# Substitutions in a minibinder against a polyketide cyclase

The target was a polyketide cyclase from Burkholderiales.

Target sequence: MRTLNITVTLAVEPDAVMAYAADPRNLPHWAPGFARGIEPEGDEWVVHTDQGPVRLWFTPPNADGILDHVVRLPNGEEIMNTMRVLAHESGSTVSFVLHQRAGMSEAQFEQDAELVRADLLNLKALLED

Starting minibinder: SEDEEIDTELRVEIMSAENMLATRRMELKEAQERGASEEEIRSKQSKVAKYERKLAELQALYEERQRAKQ

Predicted complex (target, then binder):
Amino acid sequence: MRTLNITVTLAVEPDAVMAYAADPRNLPHWAPGFARGIEPEGDEWVVHTDQGPVRLWFTPPNADGILDHVVRLPNGEEIMNTMRVLAHESGSTVSFVLHQRAGMSEAQFEQDAELVRADLLNLKALLED
Amino acid sequence: SEDEEIDTELRVEIMSAENMLATRRMELKEAQERGASEEEIRSKQSKVAKYERKLAELQALYEERQRAKQ
Repeated sequence: MRTLNITVTLAVEPDAVMAYAADPRNLPHWAPGFARGIEPEGDEWVVHTDQGPVRLWFTPPNADGILDHVVRLPNGEEIMNTMRVLAHESGSTVSFVLHQRAGMSEAQFEQDAELVRADLLNLKALLED
Repeated sequence: SEDEEIDTELRVEIMSAENMLATRRMELKEAQERGASEEEIRSKQSKVAKYERKLAELQALYEERQRAKQ
């Protein structure tokens, strides 16, 4: 069972990164492979994915750089994603911790890692453009 | 291997460019529907063109590398 800490550096201060990334309504812009659309539902969100709707709980806006979120699949399985924004030099580092789930092959895990890296590159591009 | 790492990096860059192109196209379409100024439309068209070129360049490089392995 592997764990990867996938990071990207941005020439953007942490508060600006948080202002954008902590708003789940922006997910379709930087993570379109996951989120085709998103709508609020109570204290959660419904994310429209290629595999149908899933529920998303996102950490409320905060000053601590926390972007943790939980994806709840239709079968009731919950996937906790740890995501952080940290000050780094004159900008920021964004960290996403990816866990290999039980029954996930090495090839599937590596593909997920590539998708996460692509999403973090999108976030960087959107904020630095 | 070094070749595997290069191909992995290219795949990630291609996926990112595809996603960015989709985002920039959506933003242009939204601006057009809103009746945005000609200046705003040109700016958004330029961003679309940037990612069209970037994606084409990355795809050509990746394809060239795959052919070289045959």

All structures and outcomes here were computed, and none has been tested by experiment.

## R24K

Introducing R24K into the binder's first helix sharply decreased its predicted affinity. Arg24 had formed a salt bridge with the target's Asp129, whereas lysine only grazed that residue and nearby Leu126. The binder's Lys47 picked up a bridge to Asp129, apparently a poor replacement for arginine's broad, charged tip. The starting design remained the incumbent.

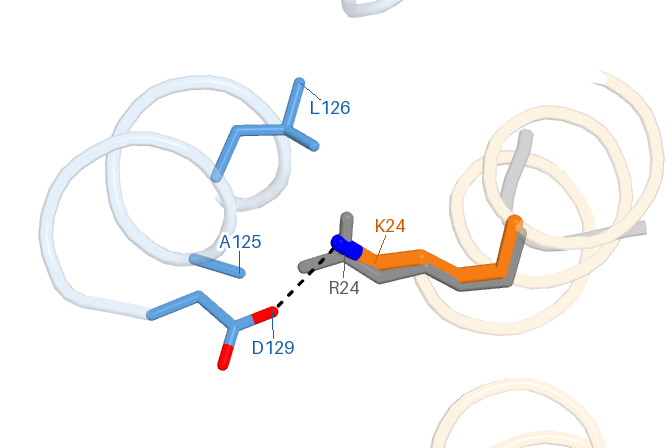
R24K, with the old side chain in gray, the new one in orange, and target residues Ala125, Leu126 and Asp129 in blue. In every panel, a dashed line is a polar contact in that particular model; the text goes by what most predictions agree on, which may be fewer bonds.

## M15S

For the M15S candidate, the interface was predicted to bind worse. Met15, on the first helix, had rested against the target's Glu114 and Leu115. The short, polar serine hardly reached target residues Leu115 and Ala118, so lost packing was the likely cost.

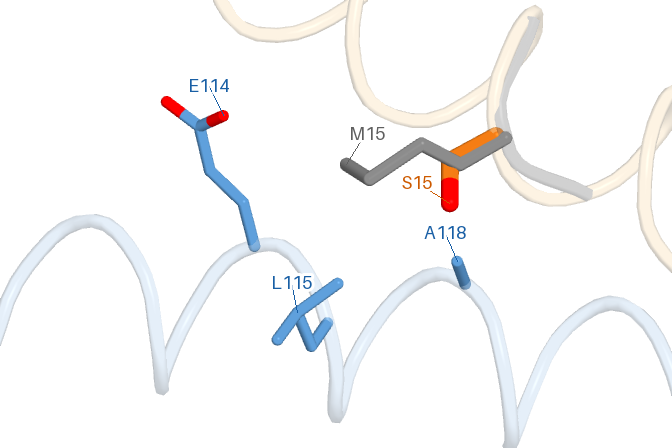
M15S beside target residues Glu114, Leu115 and Ala118.

## T23F

The T23F candidate seemed, in the prediction, to bind more strongly than the incumbent. This first-helix position gave up a hydrogen bond to the backbone of the target's His29, but the ring still lay against that histidine and also reached target Leu126. The binder's Asn19 meanwhile settled against target Asn122. Broader nonpolar contact probably outweighed the lost bond, and T23F was carried forward.

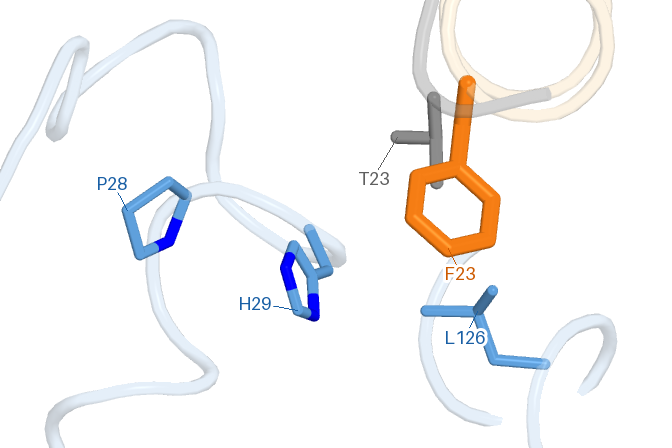
T23F with the target's Pro28, His29 and Leu126.

## V12A

With V12A, the incumbent was outperformed in predicted binding. Val12, on the first helix, had touched the target's Glu114, Arg117 and Ala118, while alanine kept only Arg117. The binder's Arg11 gained packing against target Glu114 as the binder's Thr8 lost it. A smaller side chain may have let the helix sit more comfortably. V12A joined T23F in the incumbent.

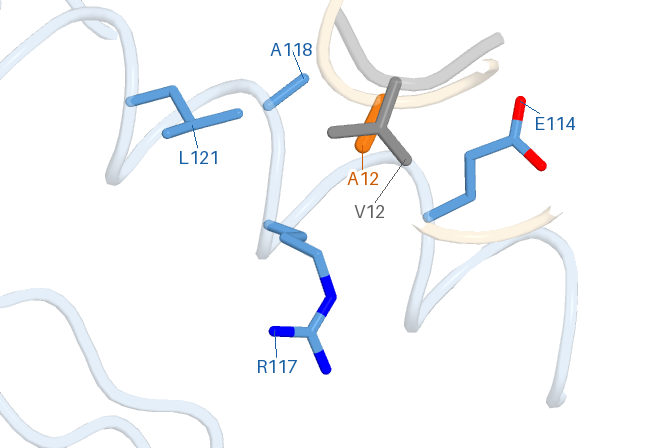
V12A among target residues Glu114, Arg117, Ala118 and Leu121.

## A12L

After A12L, affinity was expected to fall steeply. Ala12 had nestled against the target's Arg117, but the leucine candidate could not be placed reliably on the target. Given the gain from trimming valine, lack of room is a plausible explanation.

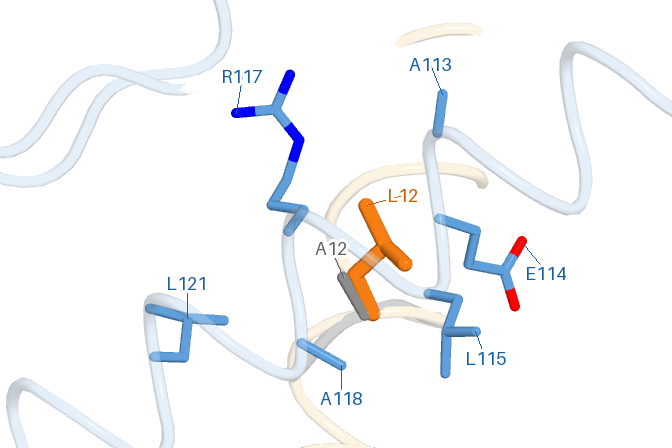
A12L laid onto the earlier design's pose, near target residues Glu114, Arg117, Ala118 and Leu121.

## M15F

The binder was altered by M15F, and its modelled grip loosened greatly. In the incumbent, Met15 spanned the target's Glu114, Leu115 and Ala118. Phenylalanine met only Leu115, although the binder's Thr8 regained contact with Glu114. A rigid ring probably followed this surface less well than flexible methionine.

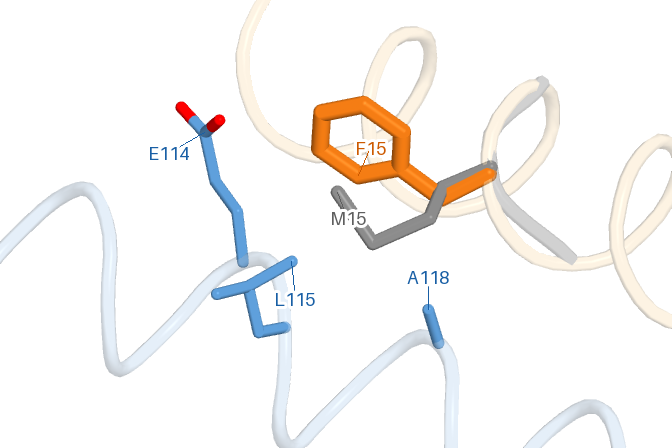
M15F with the target's Glu114, Leu115 and Ala118.

## A12Q

Introducing A12Q greatly decreased predicted affinity. Where alanine had sat against the target's Arg117, glutamine left no trustworthy binding arrangement to inspect. A polar side chain had now fared like greasy leucine, suggesting that size was the problem.

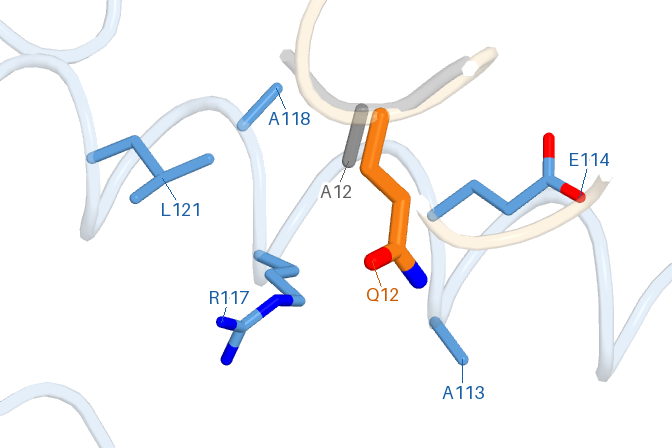
A12Q near target residues Glu114, Arg117, Ala118 and Leu121.

## Y51K

For the Y51K candidate, the computed interface bound far worse. Tyr51, on the binder's second helix, had made a hydrogen bond to the target's Asp129. Lysine could in principle pair with that acid, but the candidate's placement was too uncertain for contacts to explain the result.

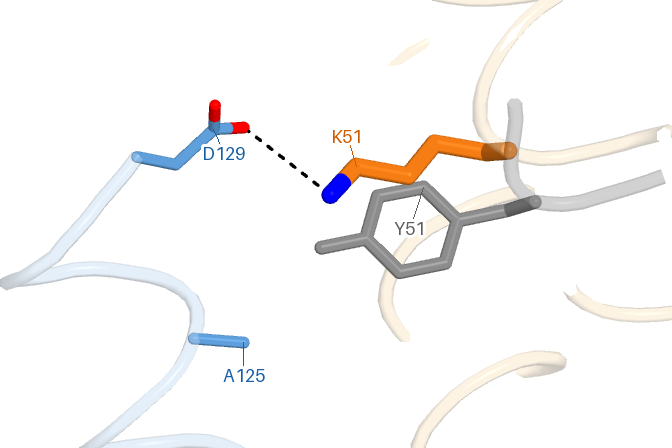
Y51K beside the target's Ala125 and Asp129.

## Y51F

The Y51F candidate appeared to bind much less strongly than the incumbent when modelled. Phenylalanine leaned on the target's Ala125 but lacked the hydroxyl that had bonded to target Asp129, which suggests that this group mattered. Elsewhere, the target's Asn122 lost its hydrogen bond with binder Asn19 and gained one, through its backbone, with binder Ser16.

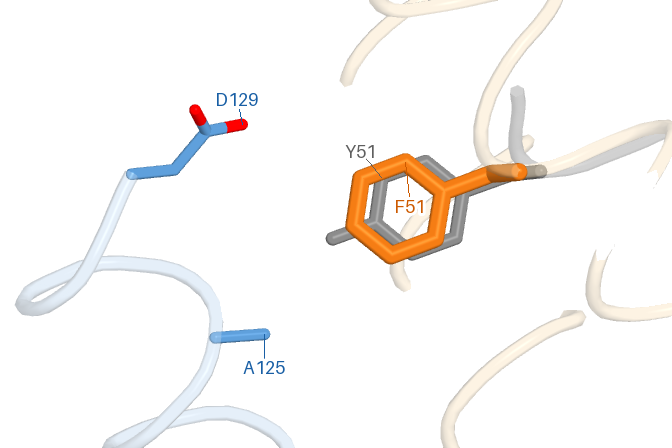
Y51F with target residues Ala125 and Asp129.

## E9I

Against E9I, the incumbent remained the better predicted binder. Glu9, on the first helix, had formed a salt bridge with the target's Arg117. Uncharged isoleucine merely brushed that arginine, so the missing charge pair probably accounted for the decline.

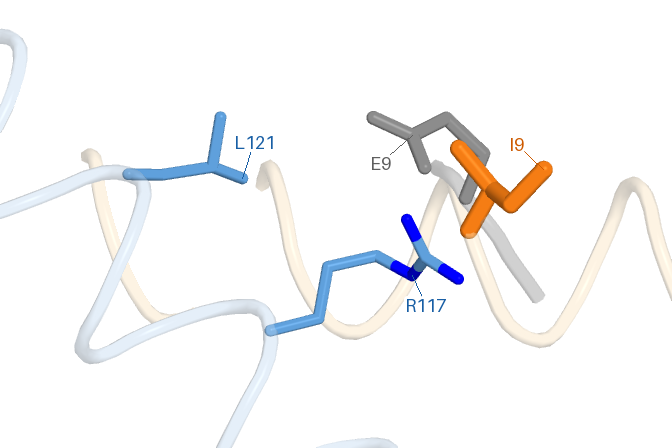
E9I near the target's Arg117 and Leu121.

## N19T

With N19T, affinity was expected to drop sharply. Asn19, on the first helix, had touched the target's Pro32 and Asn122 and hydrogen-bonded to the latter. Threonine preserved the packing without the bond, perhaps because its hydroxyl could not reach as far as the amide.

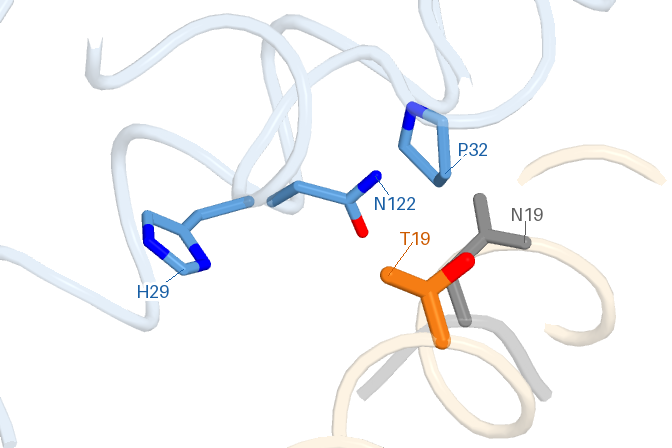
N19T among target residues His29, Pro32 and Asn122.

## E9Y

The binder received E9Y, which greatly loosened its predicted hold. Tyrosine lay against the target's Arg117 but could not reproduce glutamate's salt bridge. Binder Glu13 gained contact with target Leu121, while binder Asn19 lost its hydrogen bond to target Asn122. The added packing apparently could not repay those polar losses.

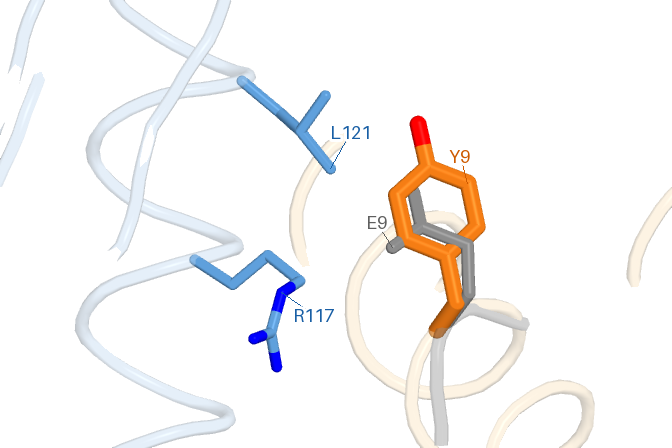
E9Y beside target residues Arg117 and Leu121.

## Y51N

Introducing Y51N caused a large decrease in computed affinity. Tyrosine's hydrogen bond to the target's Asp129 vanished, and asparagine found no lasting contact, though binder Thr8 again met target Glu114. Asparagine can donate hydrogen bonds, but was probably too short to do so from here.

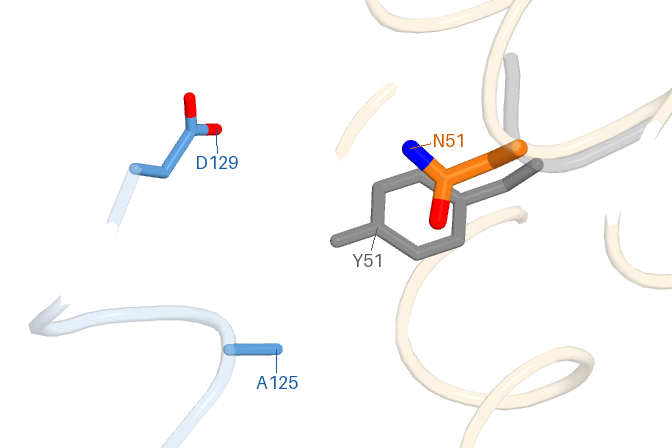
Y51N near the target's Ala125 and Asp129.

## T8S

For the T8S candidate, the interface was predicted to bind better. Thr8, on the first helix, had no consistent target contact in the incumbent, whereas serine both touched the target's Glu114 and hydrogen-bonded to it. Shedding the methyl group may have freed the hydroxyl to face the acid. T8S was kept alongside V12A and T23F.

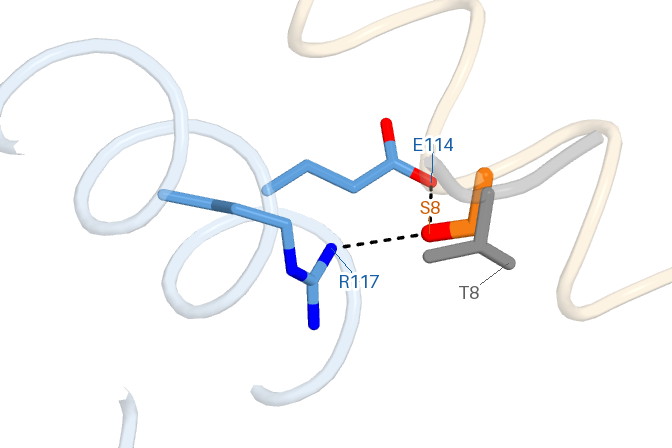
T8S with target residues Glu114 and Arg117.

## M15S on the new incumbent

This time, the M15S candidate seemed to bind about as strongly as the incumbent in the prediction. Methionine's packing against the target's Glu114, Leu115 and Ala118 dwindled to a faint touch on Ala118. The contacts do not explain why this loss was now tolerated, though the intervening substitutions may have reduced reliance on it. Met15 stayed.

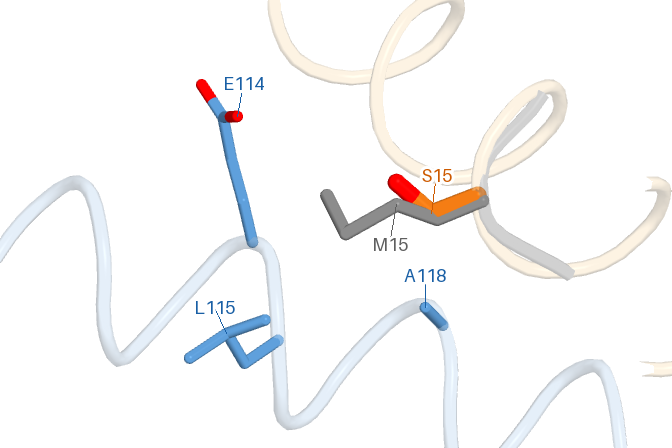
M15S near the target's Glu114, Leu115 and Ala118.

## N19G

Set against N19G, the incumbent was predicted to be the better binder. Glycine lost asparagine's packing and hydrogen bond with the target's Asn122 and scarcely reached target Pro32. This again pointed to a role for the amide, although the contacts leave unclear why glycine cost less than threonine had earlier.

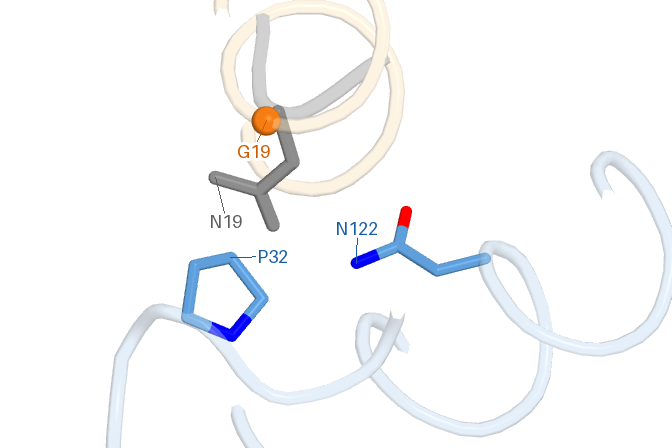
N19G beside target residues Pro32 and Asn122.

## R11E

After R11E, affinity was expected to decrease greatly. Arg11, on the first helix, had formed a salt bridge with the target's Glu114. Glutamate still touched that residue but put two negative charges close together, and binder Ser8 lost its bond and packing there too. Repulsion likely unsettled the whole patch.

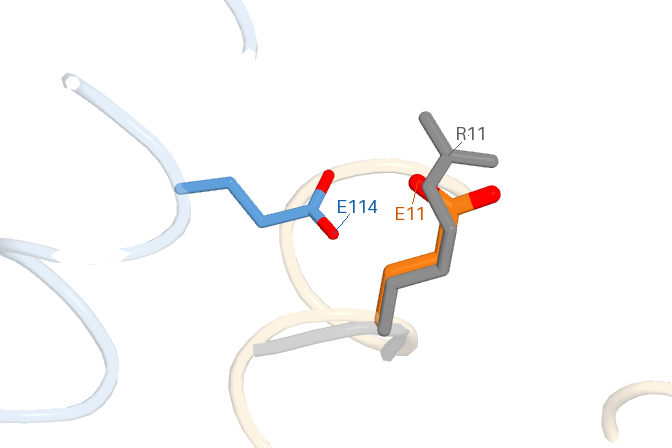
R11E with the target's Glu114.

## A12R

The binder was altered by A12R, and its predicted grip became far looser. Alanine had fitted against the target's Arg117, but no dependable placement emerged with arginine. Bulk is the simplest inference, as with leucine and glutamine, possibly compounded by repulsion from Arg117.

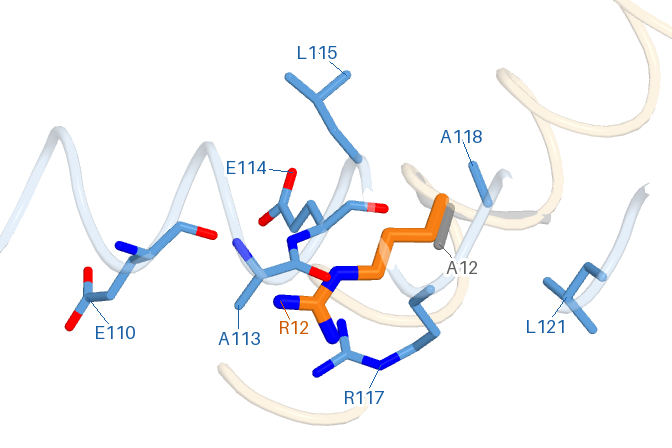
A12R laid onto the earlier design's pose, near target residues Glu110, Glu114, Arg117 and Leu121.

## The design with T8S, V12A and T23F

The best design overall carried T8S, V12A and T23F. It was predicted to bind far better than the starting design, and its interface was modelled with confidence.

Final sequence: SEDEEIDSELRAEIMSAENMLAFRRMELKEAQERGASEEEIRSKQSKVAKYERKLAELQALYEERQRAKQ

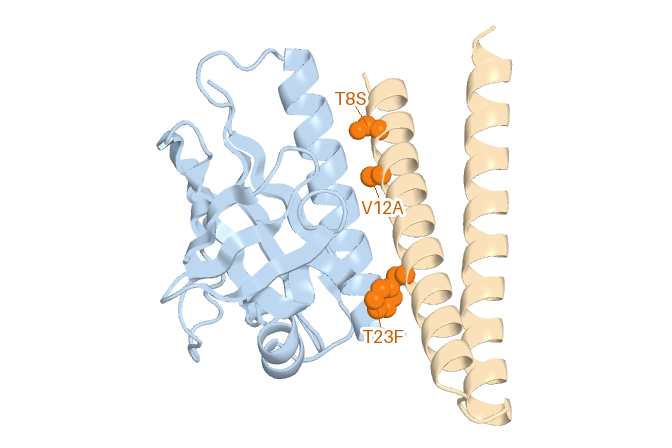
The whole final complex, with the target in pale blue, the binder in pale orange, and the side chains changed by T8S, V12A and T23F as orange spheres.

## What this target wants from a binder

The predictions favored an interface carried mainly by the binder's first helix, with an acidic target residue held at each end. The target's Glu114 suited a small hydrogen-bond donor and a positive charge, supplied by binder Ser8 and Arg11. The target's Asp129 paired with binder Arg24 and, from the second helix, Lys50 and Tyr51. That tyrosine seemed to need both its reach and its hydroxyl.

Between those ends, the predictions favored a small alanine at binder position 12 against target Arg117, an amide at 19 for target Asn122, and an aromatic ring at 23 across target His29 and Leu126. Glutamate beat both alternatives at binder position 9, although its bridge to target Arg117 was not among the final contacts. Position 15 suited methionine and tolerated serine only in the later design. Binder Ser16 and Met20 also lined the interface but, like Lys50, were never varied.

The binder changes to avoid, by these predictions, were bulk at 12, phenylalanine at 15, a negative charge at 11, and losing the hydrogen-bonding groups at 19 and 51. Even the conservative-looking R24K and Y51F carried large predicted costs.